# Reshaping a nanobody against a histidine phosphatase family protein

A glutamate on an acidic helix stood at the heart of the binding site, meeting both CDR1 and CDR2 of the starting nanobody. It belonged to the target, a histidine phosphatase family protein from Actinomycetota. All structures and shifts in binding described here were computed, not measured.

Target sequence: MSEVPEGHKLYLARHGETDDNREPIRVQGFSDPPLNDTGRRQARELAARVEPLGLRSLWSSDLRRARLTAEIVGARLGLAVTLDPRLREANRGRWEGRLFVDIARECPDRYAAWRRAGDSFRFPEGESLREQSERVCDCLEAIRATSALPALVVCHGGSIRVALSERDPRGLDAFHEFEIPNVAVVPL

Starting nanobody: QVQLQESGGGLVQAGDSLRLSCTTSGSTVPAVRMGWFRQAPGEEREFGASIRLSGRTRYADSVKGRFTISRDNAKNTVYLQMNSLKAEDTAVYYCAAKDFRVRGLGGRYDYWGQGTQVTVSS

Predicted structure:
């Protein structure tokens, strides 16, 4: 949780903790758990950490865990939150709300495919990682082109990973190599 | 209203090159992402290439290394340079654009052109 480097146009932040982030970890995609008490504290700490960046706009996924995190930051910084559903975590379909350990046991081949990631991976009855990457990166480019900068974008672990993967020569094969803890801040 | 118009298609021999163009009218703001897709007779439309406003490109494996997508934002035009053409490249080629003002979750592209025929004789 050290200092955030200044001088960038965009900063991505992962939302604060929900109960589904606690062990045993449950899948959160389009499902909409709220922040827990730890998550609210993390959001207040995030607000303090990003205050020196001189942010001029604040964006968020419309899912509650991101939106509530962004609202706490916005209140401290005097910035209104602009919501955009393109920033959501992947729709994880039939995996939503299930324990990751149960999925690994019950669907080992599909779980192994998830651990490899890449263009071809699709959550069952959900999105592919390519589909998520397209909508997230469309939004980030729109923010960069049309909003007051620097901007903070509060979103999700998968959203940040696809954004980083877009810049990586390995593409979506790099998806799992990025460590994105709750309230991490990633300059772009 | 936004319209996309493809041009540059035609009949060529295997090994030849063609350059397709797609001009956007009805918008003063460049699309956040432009793409080229193709549809061979009896097949589903398939992704060929895309380019973002930032200039970052992506290609289908079947065309990687032979096709190059580029854009001229001042002219609201996207290009597809197709080199080393093969008979299997025969298709109708469609230009597509994503408007950054459209915040929908399901659509990959908001506007499509009418298509231009490319026929590669062996």
């Amino acid at each position: 949780m050290s200092e955030v480097p200044e001088g960038h146009k965009l900063y991505l932040a992962r939302h604060g903790e929900t109960d589904d982030n606690r062990e045993p970890i449950r899948v959160q995609g389009f499902s909409d758990p709220p922040l827990n008490d730890t998550g609210r504290r993390q959001a207040r700490e995030l607000a303090a950490r990003v205050e020196p960046l001189g942010l001029r706009s604040l964006w968020s996924s419309d899912l509650r865990r991101a939106r509530l995190t962004a609202e706490i930051v916005g209140a401290r910084l005097g910035l209104a939150v602009t919501l955009d559903p393109r920033l959501r975590e992947a729709n994880r379909g039939r995996w939503e709300g299930r324990l990751f350990v149960d999925i690994a046991r019950e669907c080992p081949d599909r779980y192994a495919a998830w651990r490899r990631a890449g263009d071809s991976f699709r959550f069952p009855e959900g999105e592919s990682l390519r589909e998520q990457s397209e909508r997230v990166c469309d939004c980030l480019e729109a923010i960069r082109a049309t909003s007051a900068l620097p901007a903070l974008v509060v979103c999700h672990g998968g959203s940040i990973r696809v954004a980083l993967s877009e810049r990586d020569p390995r593409g979506l094969d790099a998806f799992h190599e990025f460590e994105i803890p709750n309230v991490a801040v990633v300059p772009l | 209203q936004v319209q996309l118009q493809e041009s540059g298609g035609g009949l060529v021999q295997a090994g030849d090159s063609l350059r397709l163009s797609c001009t956007t009218s009805g918008s003063t703001v460049p699309a956040v992402r432009m793409g080229w897709f193709r549809q061979a007779p009896g097949e589903e439309r398939e992704f060929g290439a895309s380019i973002r406003l930032s200039g970052r490109t992506r290609y289908a494996d079947s065309v990687k290394g032979r096709f190059t997508i580029s854009r001229d934002n001042a002219k609201n035009t996207v290009y597809l340079q197709m080199n080393s053409l093969k008979a299997e490249d025969t298709a109708v080629y469609y230009c597509a654009a994503k408007d950054f003002r459209v915040r929908g979750l399901g659509g990959r592209y908001d506007y499509w052109g009418q298509g231009t025929q490319v026929t590669v004789s062996s």

Numbering runs sequentially along each chain, without an antibody scheme. Each round altered the template, the best binder so far.

## Round 1: Arg56Tyr and Arg103Asn

In the binder's CDR2, Arg56 touched target Arg167 and hydrogen-bonded to the Glu166 backbone. In CDR3, Arg103 lay against target Trp59 and Asp84. With Arg56Tyr and Arg103Asn, the binder likely ranked alongside the template, which was kept.

Tyr56 retained only target Arg167, and Asn103 had no stable partner. Relieving repulsion between Arg103 and target Arg86 may have offset the losses.

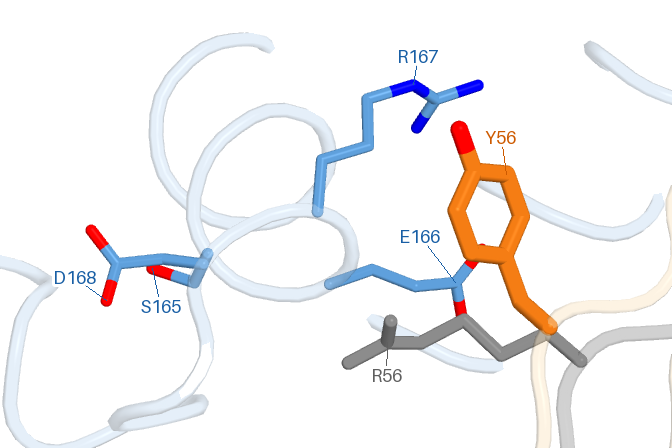
Arg56Tyr is shown with the old side chain gray, the new one orange, and target residues, including Glu166 and Arg167, blue. Throughout, dashed lines are the polar contacts of just the one model drawn; some don't hold up in repeat predictions, and the text doesn't count them.

## Round 2: Leu53Lys

The backbone of binder Leu53 hydrogen-bonded to target Glu141. When Leu53Lys was introduced, predicted affinity fell, and the change was dropped.

Lys53 only grazed that glutamate, and binder Ser54 lost its hydrogen bond to it. Adding positive charge near an acid apparently could not repay the disturbance.

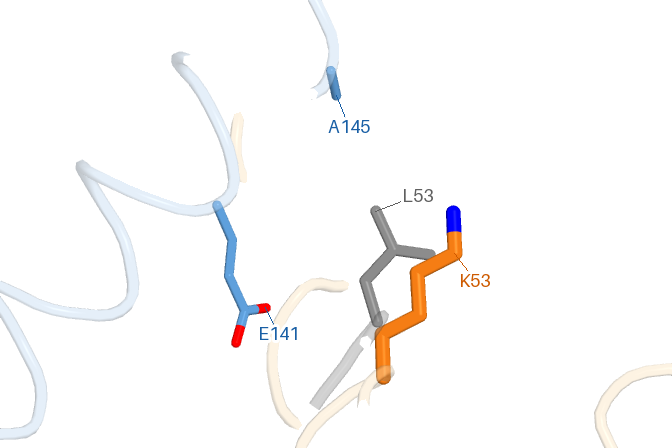
Leu53Lys is shown with target Glu141 and Ala145.

## Round 3: Phe100Asp

Phe100, in CDR3, rested on target Ala142 and Thr146. The binder bearing Phe100Asp was predicted to underperform the template by a wide margin.

No reliable binding arrangement emerged. Burying a carboxylate against this largely nonpolar patch probably cost too much in lost hydration.

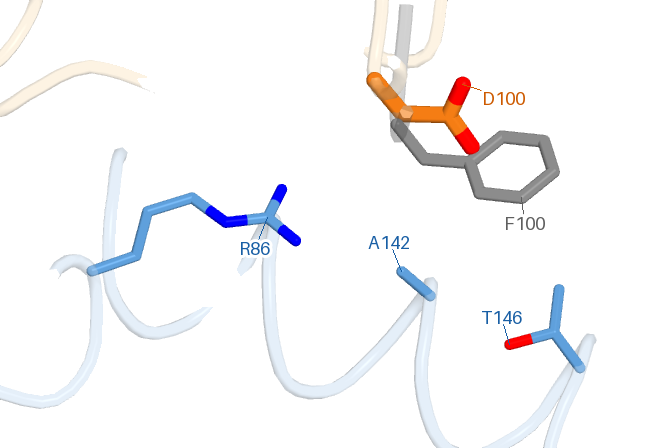
Phe100Asp is shown with target Arg86, Ala142 and Thr146.

## Round 4: Ser54Thr

Binder Ser54 hydrogen-bonded to target Glu141. The modelled complex with Ser54Thr was about as tight as the template's, so serine stayed.

Thr54 leaned on the glutamate instead, and the backbone bond from binder Leu53 disappeared. Packing by the added methyl group may have compensated.

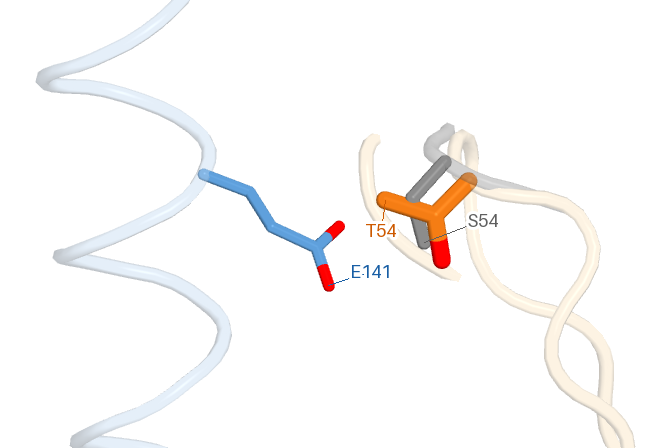
Ser54Thr is shown beside target Glu141.

## Round 5: Arg33Ser

Arg33, in CDR1, touched target Glu134 and formed a salt bridge with Asp138. With Arg33Ser, the binder likely ranked far below the template.

It could not be placed with confidence, presumably because serine lacked the reach and charge to engage those acids.

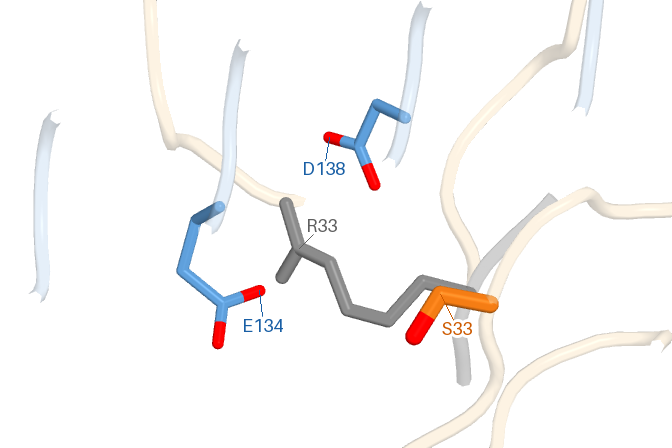
Arg33Ser is shown with target Glu134 and Asp138.

## Round 6: Val102Pro

Val102, in CDR3, only brushed target Arg86. When Val102Pro went in, predicted affinity rose, and this design became the template.

Pro102 settled against that arginine and binder Val32 reached target Ala142, although some contacts lapsed, including binder Arg52's salt bridge to target Glu141. Proline restricts the backbone and may have steadied a useful loop shape.

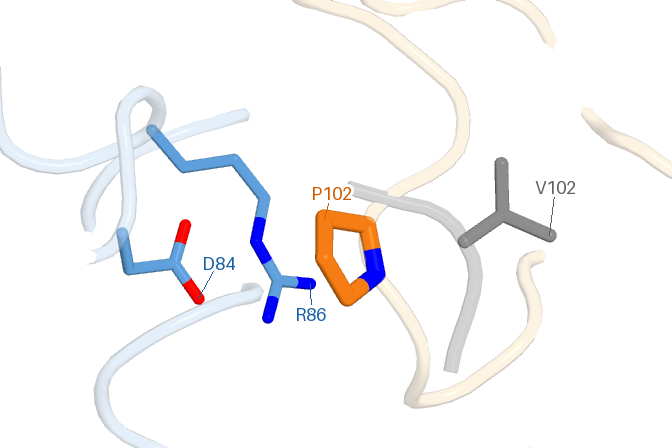
Val102Pro is shown with target Asp84 and Arg86.

## Round 7: Gly104Thr

Gly104, further along CDR3, made marginal contact with target Arg86. The binder bearing Gly104Thr underperformed the template in the predictions.

Thr104 found no lasting partner, so contacts explained little. The loop may have needed glycine's backbone freedom.

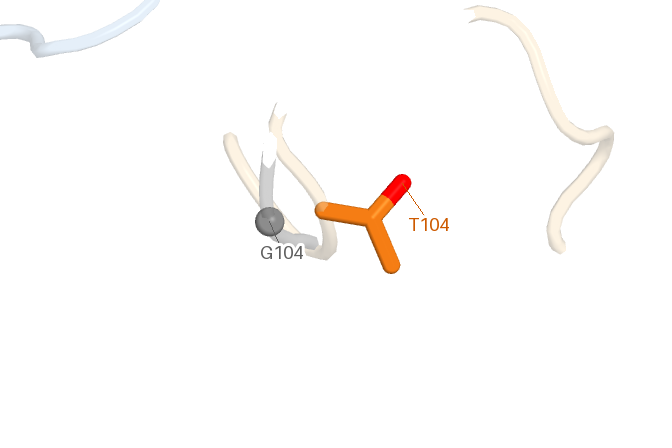
Gly104Thr is shown with no target residue near enough to draw.

## Round 8: Val32Phe and Leu105Ile

Val32, in CDR1, sat against target Asp138, Glu141 and Ala142, while Leu105, in CDR3, met target Phe30, Pro85, Arg86 and Arg88. The complex with Val32Phe and Leu105Ile was predicted to be far looser than the template's.

Its geometry was uncertain. The bulky ring, isoleucine's branching near the backbone, or both could have spoiled the fit.

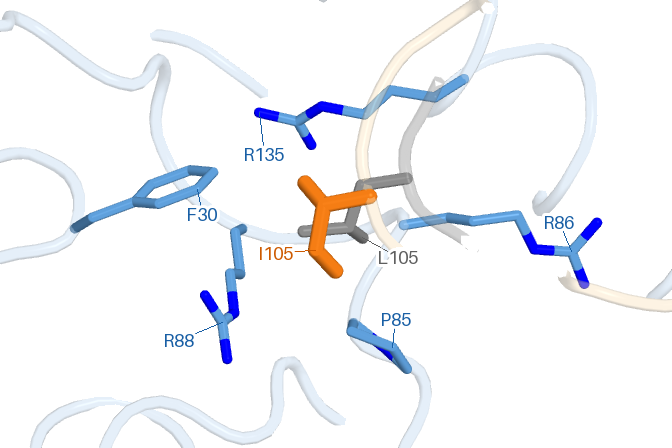
Leu105Ile is shown with target Phe30, Pro85, Arg86 and Arg88.

## Round 9: Arg52Lys

Arg52, in CDR2, formed salt bridges with target Asp138 and Glu166, hydrogen-bonded to the Glu134 backbone and touched Cys137 and Glu141. With Arg52Lys, the binder likely ranked far below the template.

No dependable structure resulted. Positive charge alone seemed insufficient here, perhaps because lysine's amine offered a different hydrogen-bonding geometry.

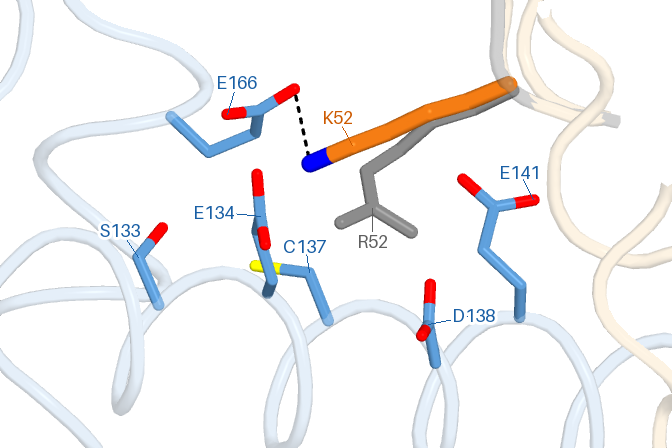
Arg52Lys is shown with target Glu134, Asp138, Glu141 and Glu166.

## Round 10: Arg52Asn and Phe100Ile

Binder Arg52 still bridged target Asp138 and Glu166, while binder Phe100 touched target Thr146 and bonded through its backbone to Arg86. When Arg52Asn and Phe100Ile were introduced, computed affinity rose, and both entered the template.

Asn52 hydrogen-bonded to target Glu141. Ile100 kept phenylalanine's contacts and added target Ala142. A short amide may have fitted where lysine had not, or isoleucine may have outweighed a loss; neither change was tested alone.

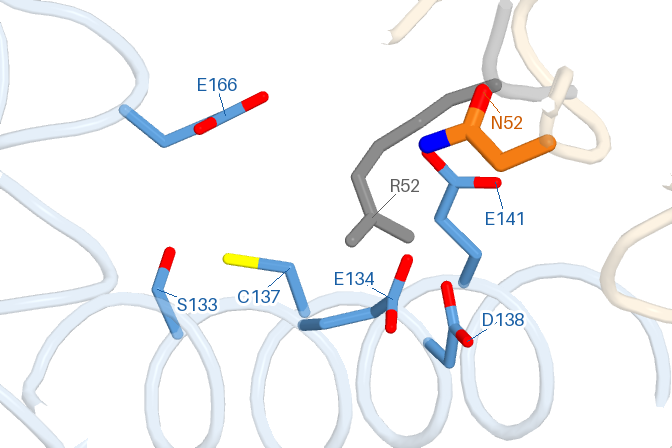
Arg52Asn is shown with target Glu134, Asp138, Glu141 and Glu166.

## Round 11: Leu53Asp, Ser54Gly and Leu105Ile

Binder Leu53 and Ser54 hydrogen-bonded to target Glu141, and binder Leu105 lay against target Phe30, Pro85 and Arg88. The design bearing Leu53Asp, Ser54Gly and Leu105Ile was predicted to fall far short of the template.

Its placement was unresolved. Repulsion between acids, the missing hydroxyl and the altered branching were all plausible causes.

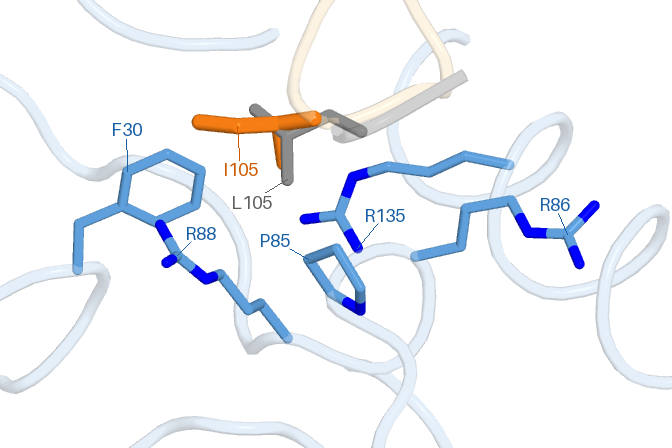
Leu105Ile is shown amid target Phe30, Pro85, Arg88 and Arg135.

## Round 12: Ala31Tyr, Asn52Arg and Leu53Val

Ala31, in CDR1, had no consistent partner, while binder Asn52 and Leu53 engaged target Glu141. The modelled complex with Ala31Tyr, Asn52Arg and Leu53Val was tighter, making this the template.

The nanobody shifted. Tyr31 reached target Ala145, the restored Arg52 formed salt bridges with target Asp138 and Glu141, and Val53 only skimmed the latter. Binder Ile100 moved onto those same acids, leaving target Thr146 to binder Arg101. The gain may have reflected this whole rearrangement.

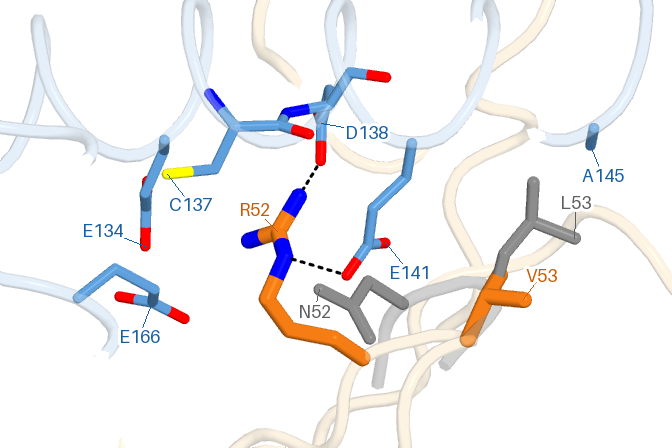
Asn52Arg and Leu53Val are shown with target Cys137, Asp138, Glu141 and Ala145.

## Round 13: Gly107Ile

Gly107, in CDR3, made no persistent contact. With Gly107Ile, the binder likely ranked above the template, and replaced it.

Ile107 lay across target Glu131, Glu134 and Arg135, while binder Arg33 and Arg52 gained salt bridges to target Glu134. Charged side chains have nonpolar stems, which probably gave isoleucine a packing surface.

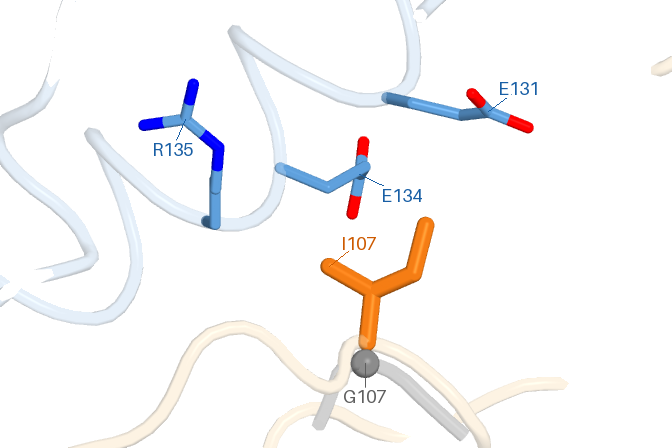
Gly107Ile is shown with target Glu131, Glu134 and Arg135.

## Round 14: Ile100Asp, Arg101Gln and Ile107Ser

Binder Ile100 covered target Asp138, Glu141 and Ala142, binder Arg101 touched target Thr146, and binder Ile107 held its new patch. When Ile100Asp, Arg101Gln and Ile107Ser went in, predicted affinity fell steeply.

No trustworthy arrangement was found. Lost nonpolar packing was a likely cause, echoing Phe100Asp, though the changes could not be separated.

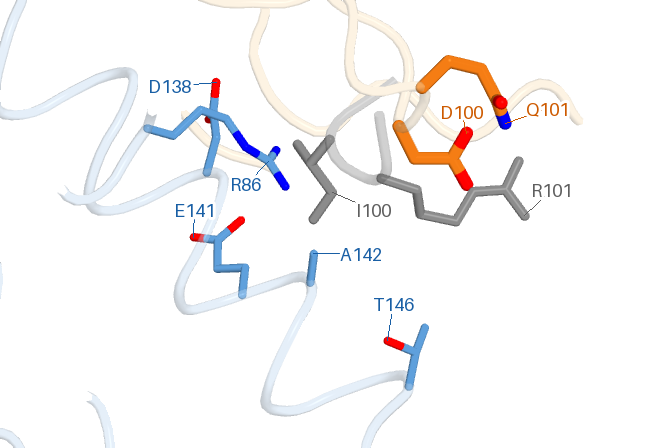
Ile100Asp and Arg101Gln are shown with target Asp138, Glu141, Ala142 and Thr146.

## Round 15: Pro102Met and Arg103Asp

Binder Pro102 made a backbone hydrogen bond to target Arg86, and binder Arg103 rested on target Asp84. The design bearing Pro102Met and Arg103Asp greatly underperformed the template in the predictions.

Met102 contacted both target residues, but the backbone bond vanished, and Asp103 scarcely reached target Arg86. Binder Val53 also lost a backbone bond to target Glu141. A floppier loop or repulsion from target Asp84 may have contributed.

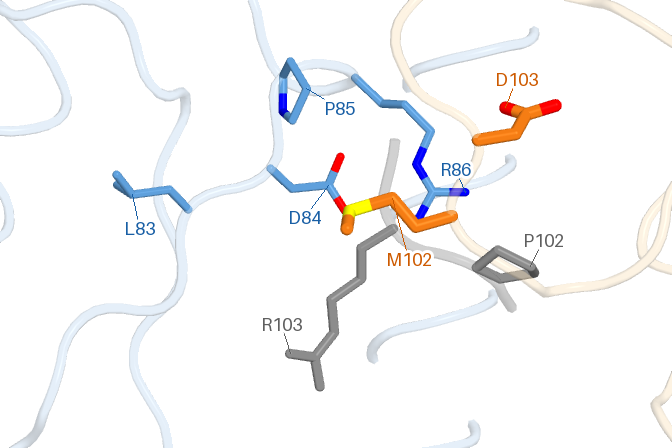
Pro102Met and Arg103Asp are shown near target Asp84 and Arg86, with the old binder overlaid on the new pose.

## Round 16: Ser54Asp, Arg103Gly and Ile107Trp

Binder Ser54, Arg103 and Ile107 met target Glu141, Asp84 and the patch around Glu134, respectively. The complex with Ser54Asp, Arg103Gly and Ile107Trp was expected to be much looser than the template's.

Its contacts could not be assigned reliably. Charge repulsion, added flexibility or an oversized ring could each have been responsible.

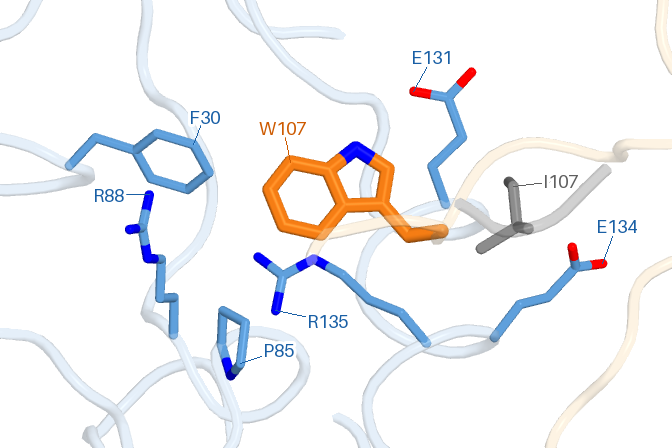
Ile107Trp is shown with target Phe30, Glu131, Glu134 and Arg135.

## Round 17: Ile100Val and Ile107Leu

Binder Ile100 and Ile107 packed along the target helix, around Ala142 and Glu134 respectively. With Ile100Val and Ile107Leu, the binder likely ranked level with the template, which was retained.

Val100 lost only target Glu141, and Leu107 kept isoleucine's partners, although binder Arg33 and Arg52 lost their salt bridges to target Glu134. Similar aliphatic side chains apparently served about equally.

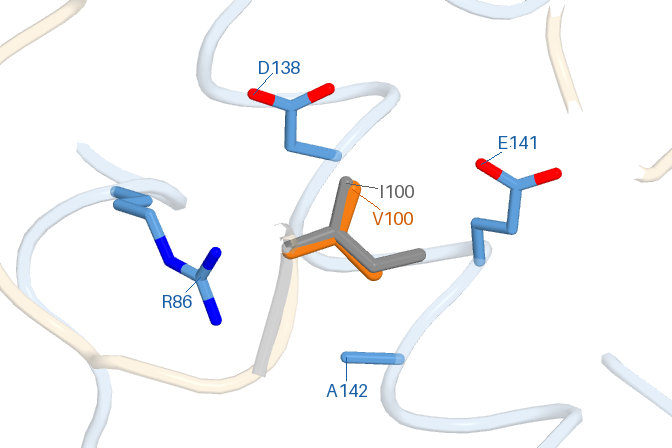
Ile100Val is shown with target Arg86, Asp138, Glu141 and Ala142.

## The design with Ala31Tyr, Leu53Val, Phe100Ile, Val102Pro and Gly107Ile

The template from round 13 was the best overall and was predicted to bind far better than the starting nanobody, with a confidently modelled interface.

Final nanobody: QVQLQESGGGLVQAGDSLRLSCTTSGSTVPYVRMGWFRQAPGEEREFGASIRVSGRTRYADSVKGRFTISRDNAKNTVYLQMNSLKAEDTAVYYCAAKDIRPRGLGIRYDYWGQGTQVTVSS

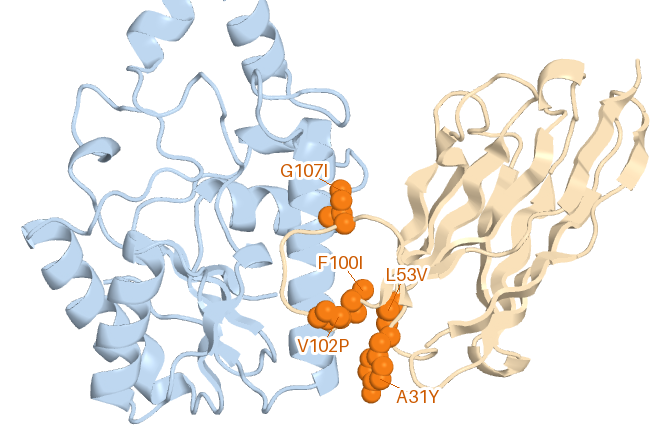
The final complex is shown with the target pale blue, the binder pale orange and side chains differing from the start as orange spheres.

## What the predictions favored

The predictions favored arginines at binder positions 33 and 52, facing the acidic stripe of target Glu134, Asp138 and Glu141. Asparagine was also accommodated at 52, in company with Phe100Ile. Uncharged residues at binder positions 53 and 54 supplied hydrogen bonds to target Glu141.

Around this polar core, they favored medium-sized aliphatic side chains at binder positions 100 and 107 against the helix, proline at 102 beside target Arg86, and glycine at 104. Binder Leu105 covered target Phe30 and Pro85, and binder Tyr31 covered target Ala145 and Thr146, though neither contribution was isolated.

Changes to avoid in the binder were serine at 33, lysine at 52 or 53, aspartate at 100 and threonine at 104. Isoleucine at 105 and aspartate at 53, 54 or 103 were suspect, having appeared only in combinations predicted to bind much worse.